# Side-chain substitutions in an antibody Fv facing an HTH HARE-type domain

The target, an HTH HARE-type domain-containing protein from Bacteroidota: MLNKLTLHEAIIEVLESKPGKKATTQEIASEINSKKLYIRKDKQQLPAYQVMMRTKLAKGRYHHLFDFMEPDIVKLKNIYTLK

The starting antibody Fv: VH: QVQLVQSGAEVKKPGASVKVSCKASGYKITYSSISWVRQAPGQGLEWMGVIDNDGSTKYAQKLQGRVTMTTDTSTSTAYMELRSLRSDDTAVYYCARVFYSSFGVWGQGTTVTVSS VL: DIQMTQSPSSLSASVGDRVTITCRASEDIRKYLSWYQQKPGKAPKLLIYAADFVYTGVPSRFSGSGSGTDFTLTISSLQPEDFATYYCQQGYGPPTFGQGTKLEIK

Folding the sequences together gives this model.
């Protein structure tokens, strides 16, 4: 029904669990789908392409949250956690 | 559905140690970092440190040497131990799940009173 | 350490009022700024992260703005349940919190 997280919040949660706080768009999409962190309105699986659209594109709306490293790596842009 | 449930209140004497537990439910403790934050009576919030999902830690400089943070993955529980207690360690101690550069889910708090 | 200074320390307001609370960092923290609400005897609750993103489950009357050193939390129309203490927190360096702003009913 209603998602508890927005798509960008679901991406953040996945990245928090990853070494270096980064993962590929495919890994992110797969984990969001398997854990049902975000469910599309049409109930279809979230494709890696939509992760890329949100993090890299979206007119830069989310660039203060994420770094995008070509071709498909998203990194969380948090400064102070553990290094 | 995600919850952090902490151990009960403690009364300690100066020089003793306290170990507070923080049990995660609705997810595995290893899915994100856990920070510890304390609040003295009538005061603001003070960050104590963080333990990452690989067990690595970083502590607030003023507490370095007196604090140890650990996790037990088999019970999905984080622990914070504060040694050589002083009266100014009297506070409510919170565990919190890190979210970005924020703290998204908090435990209910554990009151630790240090008095002679 | 990065110092966070909130203004005002307390204020009185009526239900329906628009309220603003400010937070100033001692150095540029970009958008690594969070706002929390805390009621007596309760843990803080995250309201705003990354300066201007409203956390999931938080009412839309709450909003945040700012970048660099000056940040604002706005409550567009106060509700009875909004009377609490509010804290800002920076996450650019080792986390530090503002001293709090107590919002009281008038």
């Amino acid at each position: 029904m209603l998602n508890k997280l927005t798509l960008h919040e679901a991406i953040i949660e996945v990245l928090e669990s990853k070494p270096g706080k980064k993962a590929t768009t495919q890994e992110i999409a797969s984990e969001i789908n398997s854990k049902k962190l975000y469910i599309r309105k049409d109930k279809q699986q979230l494709p890696a392409y939509q992760v890329m659209m949100r993090t890299k594109l979206a007119k830069g709306r989310y660039h203060h949250l994420f770094d995008f490293m070509e071709p498909d790596i998203v990194k969380l842009k948090n400064i102070y956690t553990l290094k | 559905q995600v919850q952090l449930v902490q151990s009960g209140a403690e009364v300690k004497k100066p020089g003793a140690s306290v170990k507070v537990s923080c049990k995660a439910s609705g997810y595995k403790i290893t899915y994100s970092s856990i920070s510890w934050v304390r609040q003295a009576p009538g005061q603001g919030l003070e960050w104590m440190g963080v333990i990452d999902n690989d067990g690595s830690t970083k502590y607030a400089q003023k507490l370095q040497g007196r604090v140890t943070m650990t996790t037990d993955t088999s019970t999905s529980t984080a622990y914070m131990e504060l040694r050589s207690l002083r009266s100014d360690d009297t506070a409510v101690y919170y565990c919190a799940r890190v979210f970005y550069s924020s703290f998204g889910v908090w435990g209910q708090g554990t009151t630790v009173t240090v008095s002679s | 350490d990065i110092q966070m200074t909130q203004s005002p320390s307390s204020l009185s307001a009526s239900v329906g009022d628009r309220v603003t609370i400010t937070c100033r960092a001692s150095e540029d923290i970009r958008k690594y700024l969070s706002w929390y609400q805390q009621k007596p005897g309760k843990a803080p609750k995250l309201l705003i992260y990354a300066a201007d993103f409203v956390y999931t489950g938080v009412p839309s009357r709450f909003s945040g703005s700012g970048s660099g050193t000056d940040f604002t939390l706005t409550i567009s129309s106060l509700q009875p349940e909004d009377f609490a203490t509010y804290y800002c927190q920076q996450g650019y360096g080792p986390p530090t919190f503002g001293q709090g702003t107590k919002l009281e009913i008038k």

The site combined helical target residues, including H8, E9, I12, E13, E16, H64 and L65, with a loop running from K77 to K83. In the starting model, heavy F99 and Y100 and light Y49 and F53 met the helices, while light Y32 and the light CDR3 lay along the loop.

All structures and binding outcomes here were computed, not measured. Numbering is sequential along each chain, and antibody residues are marked heavy or light. Each trial was compared with the template, the best design up to that point.

## Trial 1: heavy K58R, light A50W and Y92H

Heavy K58R with light A50W and Y92H greatly reduced predicted binding. Heavy K58 had rested on target Y80 and light Y92 on target I79, while light A50 grazed target H64 and L65. The variant could not be placed reliably. Tryptophan may have crowded the alanine's space, but no substitution was tested separately.

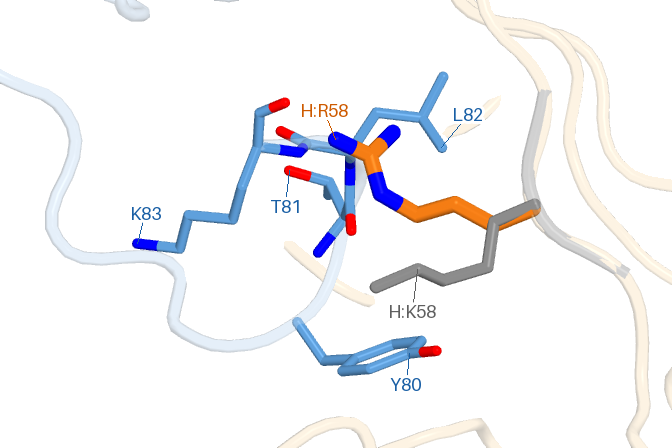
Heavy K58R laid onto the template's pose near target Y80 to K83, with the old side chain gray, the new one orange and target residues blue. Dashes in these pictures mark polar contacts in a single prediction; some don't hold up in repeat predictions, and the text doesn't count them.

## Trial 2: light Y32R

With light Y32R, the design ranked lower. The tyrosine had hydrogen-bonded to the backbone of target K77 and lain against K77 and I79. No dependable pose emerged for arginine, which removed the ring and may have brought positive charge too near the target lysine.

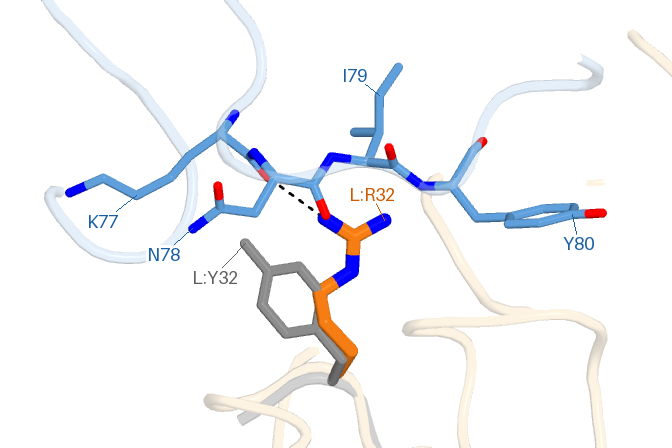
Light Y32R with target K77, N78, I79 and Y80.

## Trial 3: heavy R97Y, light V54L and G91S

Predicted binding was reduced by heavy R97Y with light V54L and G91S. Heavy R97 had formed a salt bridge with target E13, whereas both light residues made only glancing contact. The new pose was uncertain. Losing the charge pair is a plausible cause, though not an isolated one.

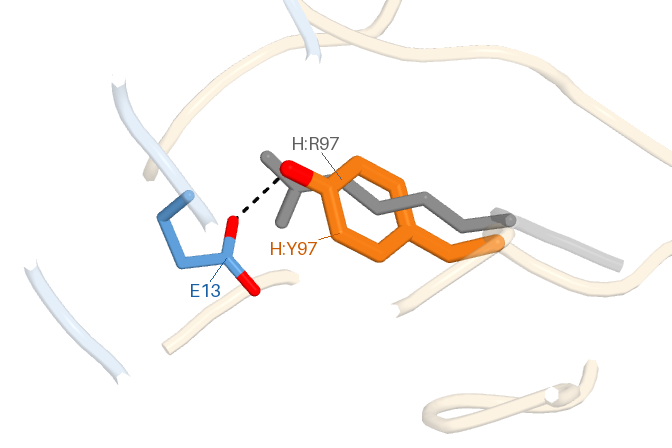
Heavy R97Y with target E13.

## Trial 4: light F53W

Light F53W ranked lower. The phenylalanine had nestled among target H8, Y62, H64 and L65, and the tryptophan variant had no reliable placement. The larger ring probably fitted this patch less well.

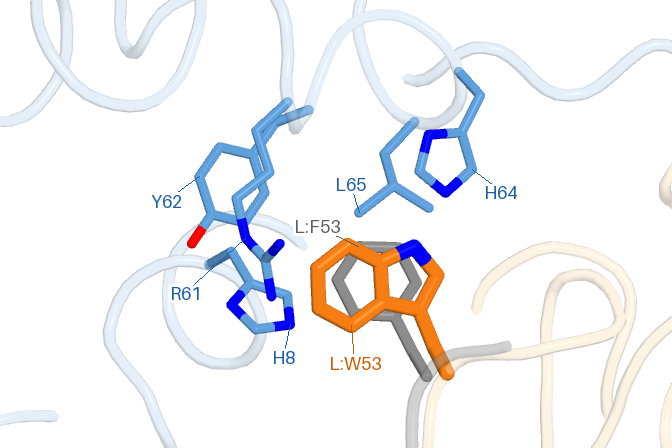
Light F53W with target H8, R61, Y62, H64 and L65.

## Trial 5: heavy Y100K, light D52N and F53Y

Combining heavy Y100K with light D52N and F53Y reduced predicted binding, and the pose was unresolved. Heavy Y100 had lain against target L65, L76 and K77 and hydrogen-bonded to the H64 and K77 backbones. Lysine would suit that partly nonpolar surface poorly, but light F53's patch and light D52, at the edge of target H64, changed too.

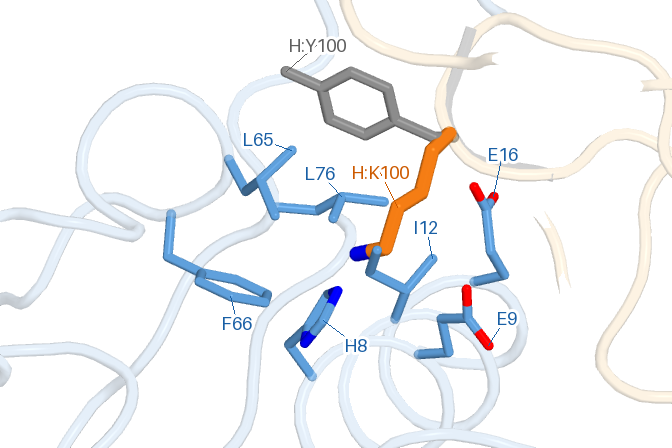
Heavy Y100K laid onto the template's pose near target I12, E16, L65 and L76.

## Trial 6: light R30D

Light R30D improved predicted binding and became the template. The arginine had only brushed target I79, the aspartate made no lasting contact, and light Y32 lost its packing against I79. These contacts do not explain the gain. Negative charge may simply have been more welcome near a target loop bearing lysines.

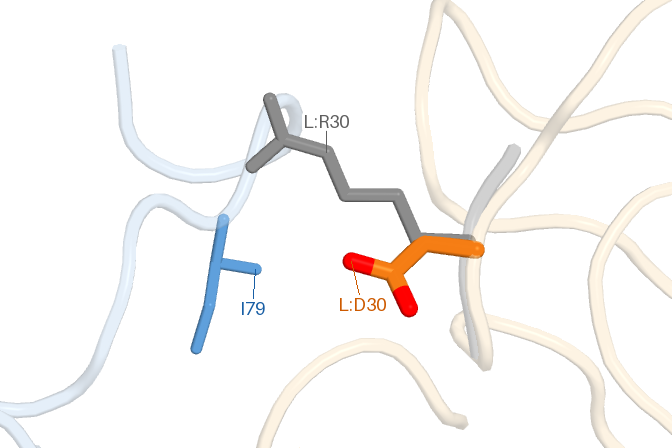
Light R30D with target I79.

## Trial 7: heavy F99W

Heavy F99W left predicted binding essentially unchanged and was not kept. Like phenylalanine, tryptophan covered target E9 and I12, but it hydrogen-bonded to E13 instead of merely resting against it. Heavy Y31 meanwhile lost contact with target K35. The position appeared to tolerate either ring.

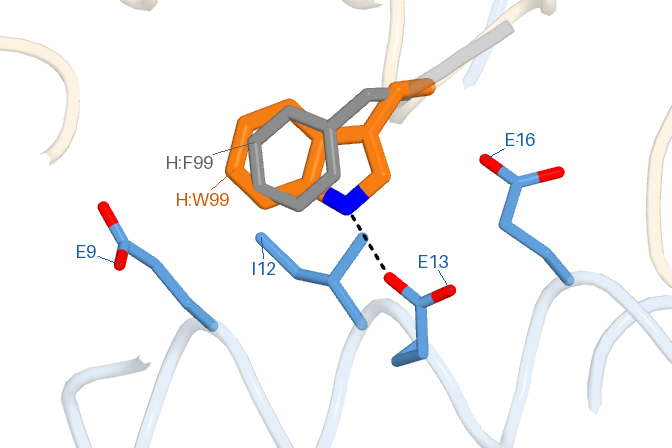
Heavy F99W with target E9, I12, E13 and E16.

## Trial 8: light Y49W, F53L and G93Q

Light Y49W, F53L and G93Q together ranked much lower, with no trustworthy pose. Light Y49 had hydrogen-bonded to target H8 and E9, light F53 had covered the adjoining patch, and light G93 had skimmed target Y80. Removing the hydroxyl and the neighboring phenyl ring together may have undermined the grip on the helices.

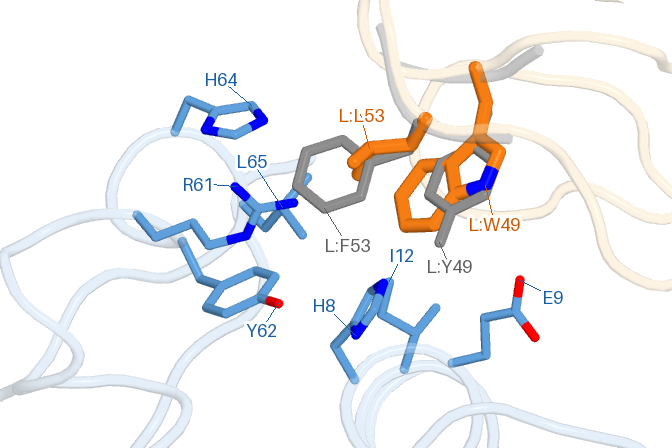
Light F53L and Y49W with target H8, E9, Y62, H64 and L65.

## Trial 9: heavy Y31H and S33T, light F53N

Predicted binding was sharply reduced by heavy Y31H and S33T with light F53N. Heavy Y31 had leaned on target K35, and heavy S33 had grazed target K21. The variant's placement was uncertain. A small, polar asparagine would cover light F53's patch poorly, although the heavy substitutions may also have contributed.

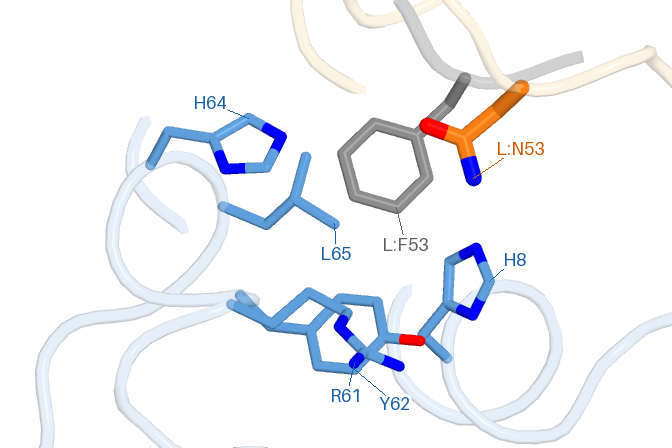
Light F53N with target H8, R61, Y62, H64 and L65.

## Trial 10: light Y92F

Light Y92F ranked lower. In this template either ring made only marginal contact with target Y80, but the variant lost the packing of heavy F99 against target E13. The local contacts leave it unclear why the hydroxyl mattered.

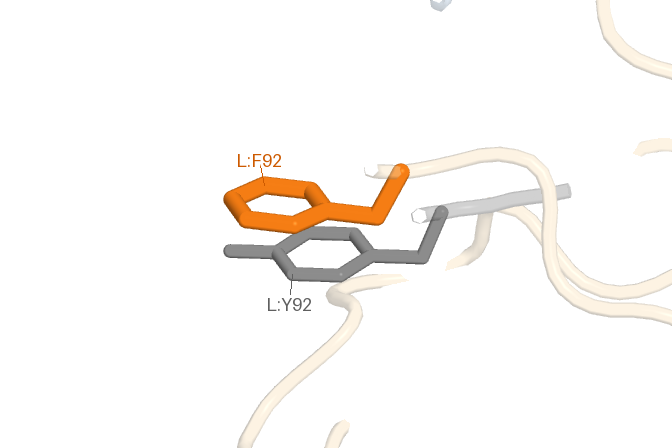
Light Y92F, with no target residue close enough to be drawn.

## Trial 11: heavy S32A and D52I, light G93R

Heavy S32A and D52I with light G93R reduced predicted binding. Heavy D52's salt bridge to target K21 gave way to a faint contact with T81, though heavy S33 gained a hydrogen bond to K21. Heavy A32 lost the serine's slight contact with target E16, heavy Y31 left target K35, and light R93 still only skimmed target Y80. The lost charge pair may account for part of the decline.

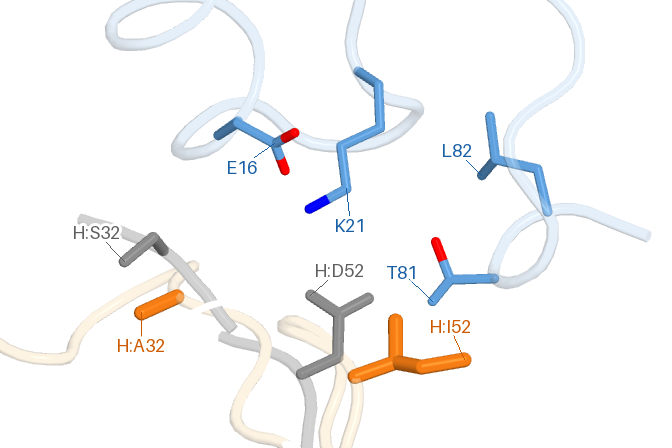
Heavy D52I and S32A with target E16, K21, T81 and L82.

## Trial 12: heavy F99W and Y100F, light G93I

The design ranked higher with heavy F99W and Y100F plus light G93I, and all were carried forward. Heavy W99 again hydrogen-bonded to target E13. Heavy F100 gave up the hydrogen bond to the target H64 backbone, stayed against L65 and L76, and reached I79. Light I93 pressed against target Y80 and T81, where glycine had offered almost nothing.

Heavy S35, W47 and V50 also made new contacts with target Y80, while the salt bridge from heavy D52 to target K21 was among the losses. Since heavy F99W alone had been neutral, the gain probably required one or both of the other substitutions, perhaps through closer packing on the loop.

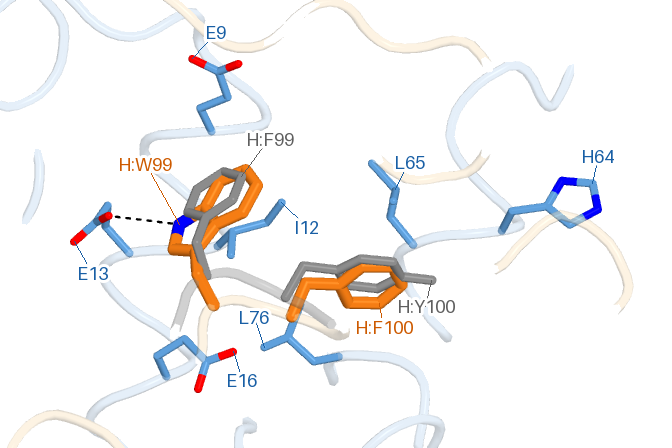
Heavy Y100F and F99W with target E9, I12, E13, L65 and L76.

## Trial 13: heavy D52M and W99K, light Y32D

Heavy D52M and W99K with light Y32D greatly reduced predicted binding. The pose shifted, and heavy K99 lay against target I79 and Y80, away from the tryptophan's place on E9, I12 and E13. Light D32 traded the tyrosine's contacts with target H64 and I79 for a salt bridge to K83. Heavy M52 lost the aspartate's contact with target L82. The new contacts apparently could not replace the aromatic ones.

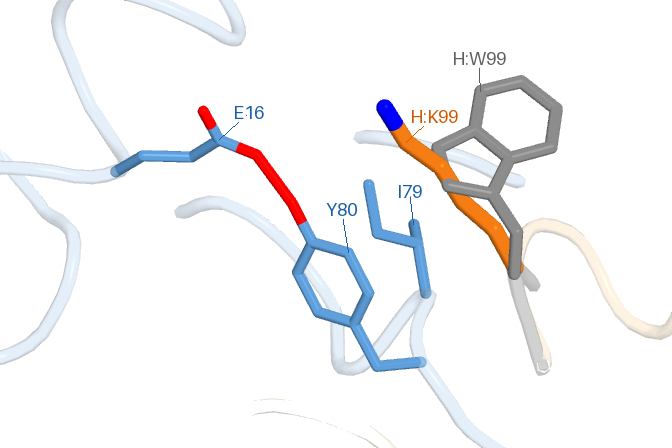
Heavy W99K with target E16, I79 and Y80, the old binder laid onto the new pose.

## Trial 14: heavy W99R, light D30E and D52Q

Heavy W99R with light D30E and D52Q ranked far lower and gave no credible pose. In this template, light D30 hydrogen-bonded to target H64 and light D52 formed a salt bridge with target R61. Both were altered along with the ring covering target I12, so blame cannot be assigned. Placing arginine near the target's glutamates did not rescue the combination.

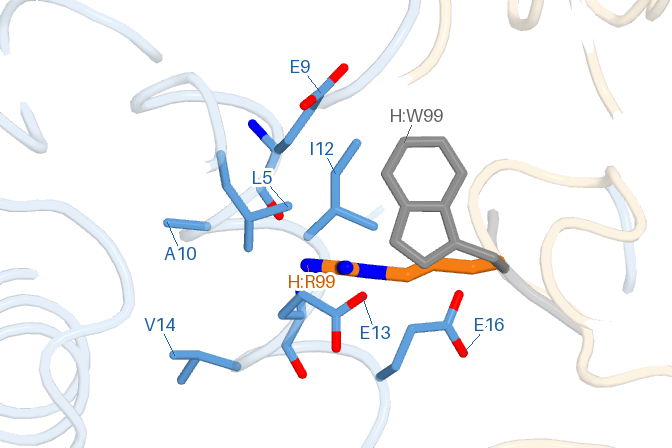
Heavy W99R laid onto the template's pose near target E9, I12, E13 and E16.

## Trial 15: light Y92D

Predicted binding was reduced by light Y92D. Aspartate kept the tyrosine's contact with target I79, but heavy Y31 lost its backbone hydrogen bond to target S17 and heavy F103 left target Y80. Since phenylalanine had also ranked lower here, both ring and hydroxyl may have helped to seat the antibody.

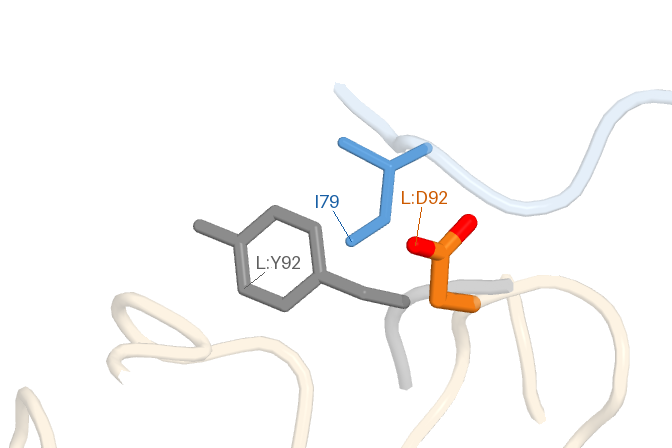
Light Y92D with target I79.

## Trial 16: heavy S101V

Heavy S101V improved predicted binding and was retained. Serine had touched target I79, whereas valine lay against N78 and L82. The backbones of heavy V50 and D52 gained hydrogen bonds to target Y80 as heavy S35 and W47 lost theirs, and heavy D52 recovered its salt bridge with target K21. The branched, nonpolar side chain probably helped the loop settle differently against the heavy chain.

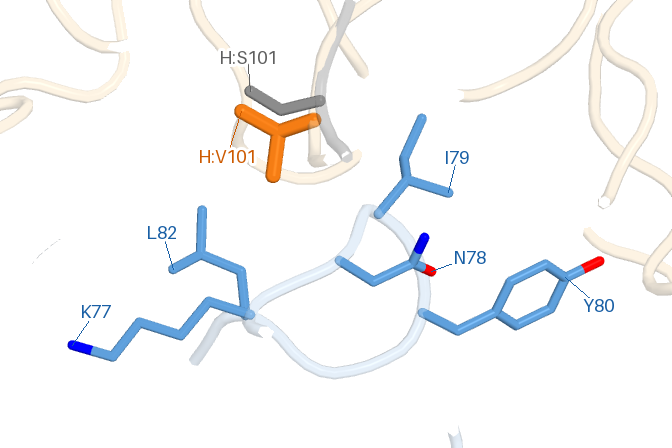
Heavy S101V with target K77, N78, I79, Y80 and L82.

## The resulting design

The best design carried heavy F99W, Y100F and S101V with light R30D and G93I. It ranked far higher than the start, and its interface was predicted with moderate confidence.

Its sequence: VH: QVQLVQSGAEVKKPGASVKVSCKASGYKITYSSISWVRQAPGQGLEWMGVIDNDGSTKYAQKLQGRVTMTTDTSTSTAYMELRSLRSDDTAVYYCARVWFVSFGVWGQGTTVTVSS VL: DIQMTQSPSSLSASVGDRVTITCRASEDIDKYLSWYQQKPGKAPKLLIYAADFVYTGVPSRFSGSGSGTDFTLTISSLQPEDFATYYCQQGYIPPTFGQGTKLEIK

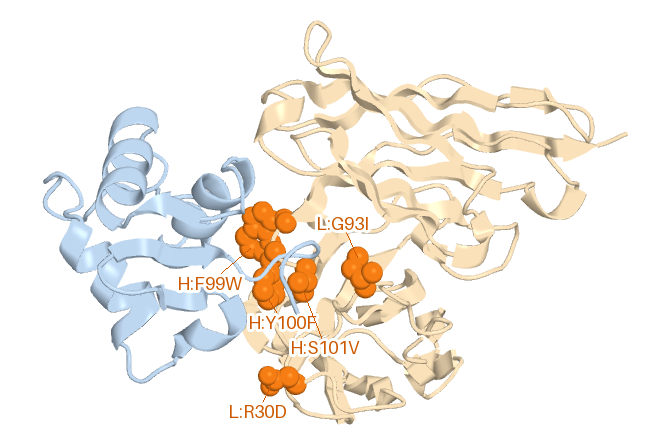
The final complex, with the target pale blue, the binder pale orange and side chains that differ from the start as orange spheres.

## What the target wants from a binder

On the helices, the predictions favored aromatic side chains: phenylalanine or tryptophan at heavy 99 over target E9 and I12, phenylalanine at heavy 100 against target L65, and phenylalanine at light 53 beside target H8 and Y62. Along the loop, they favored valine at heavy 101 and tyrosine at light 32 and 92. Isoleucine at light 93, like phenylalanine at heavy 100, was supported only in combination.

At light 30, aspartate was preferred to arginine. The best model also retained light Y49 bonded to target H8 and E9, heavy R97 paired with target E13, and heavy D52 paired with target K21, though none was tested alone.

The predictions argued against enlarging light F53, removing light Y92's hydroxyl, and replacing interface rings with charged side chains. For heavy 99 and 100, that last warning rests on combined substitutions.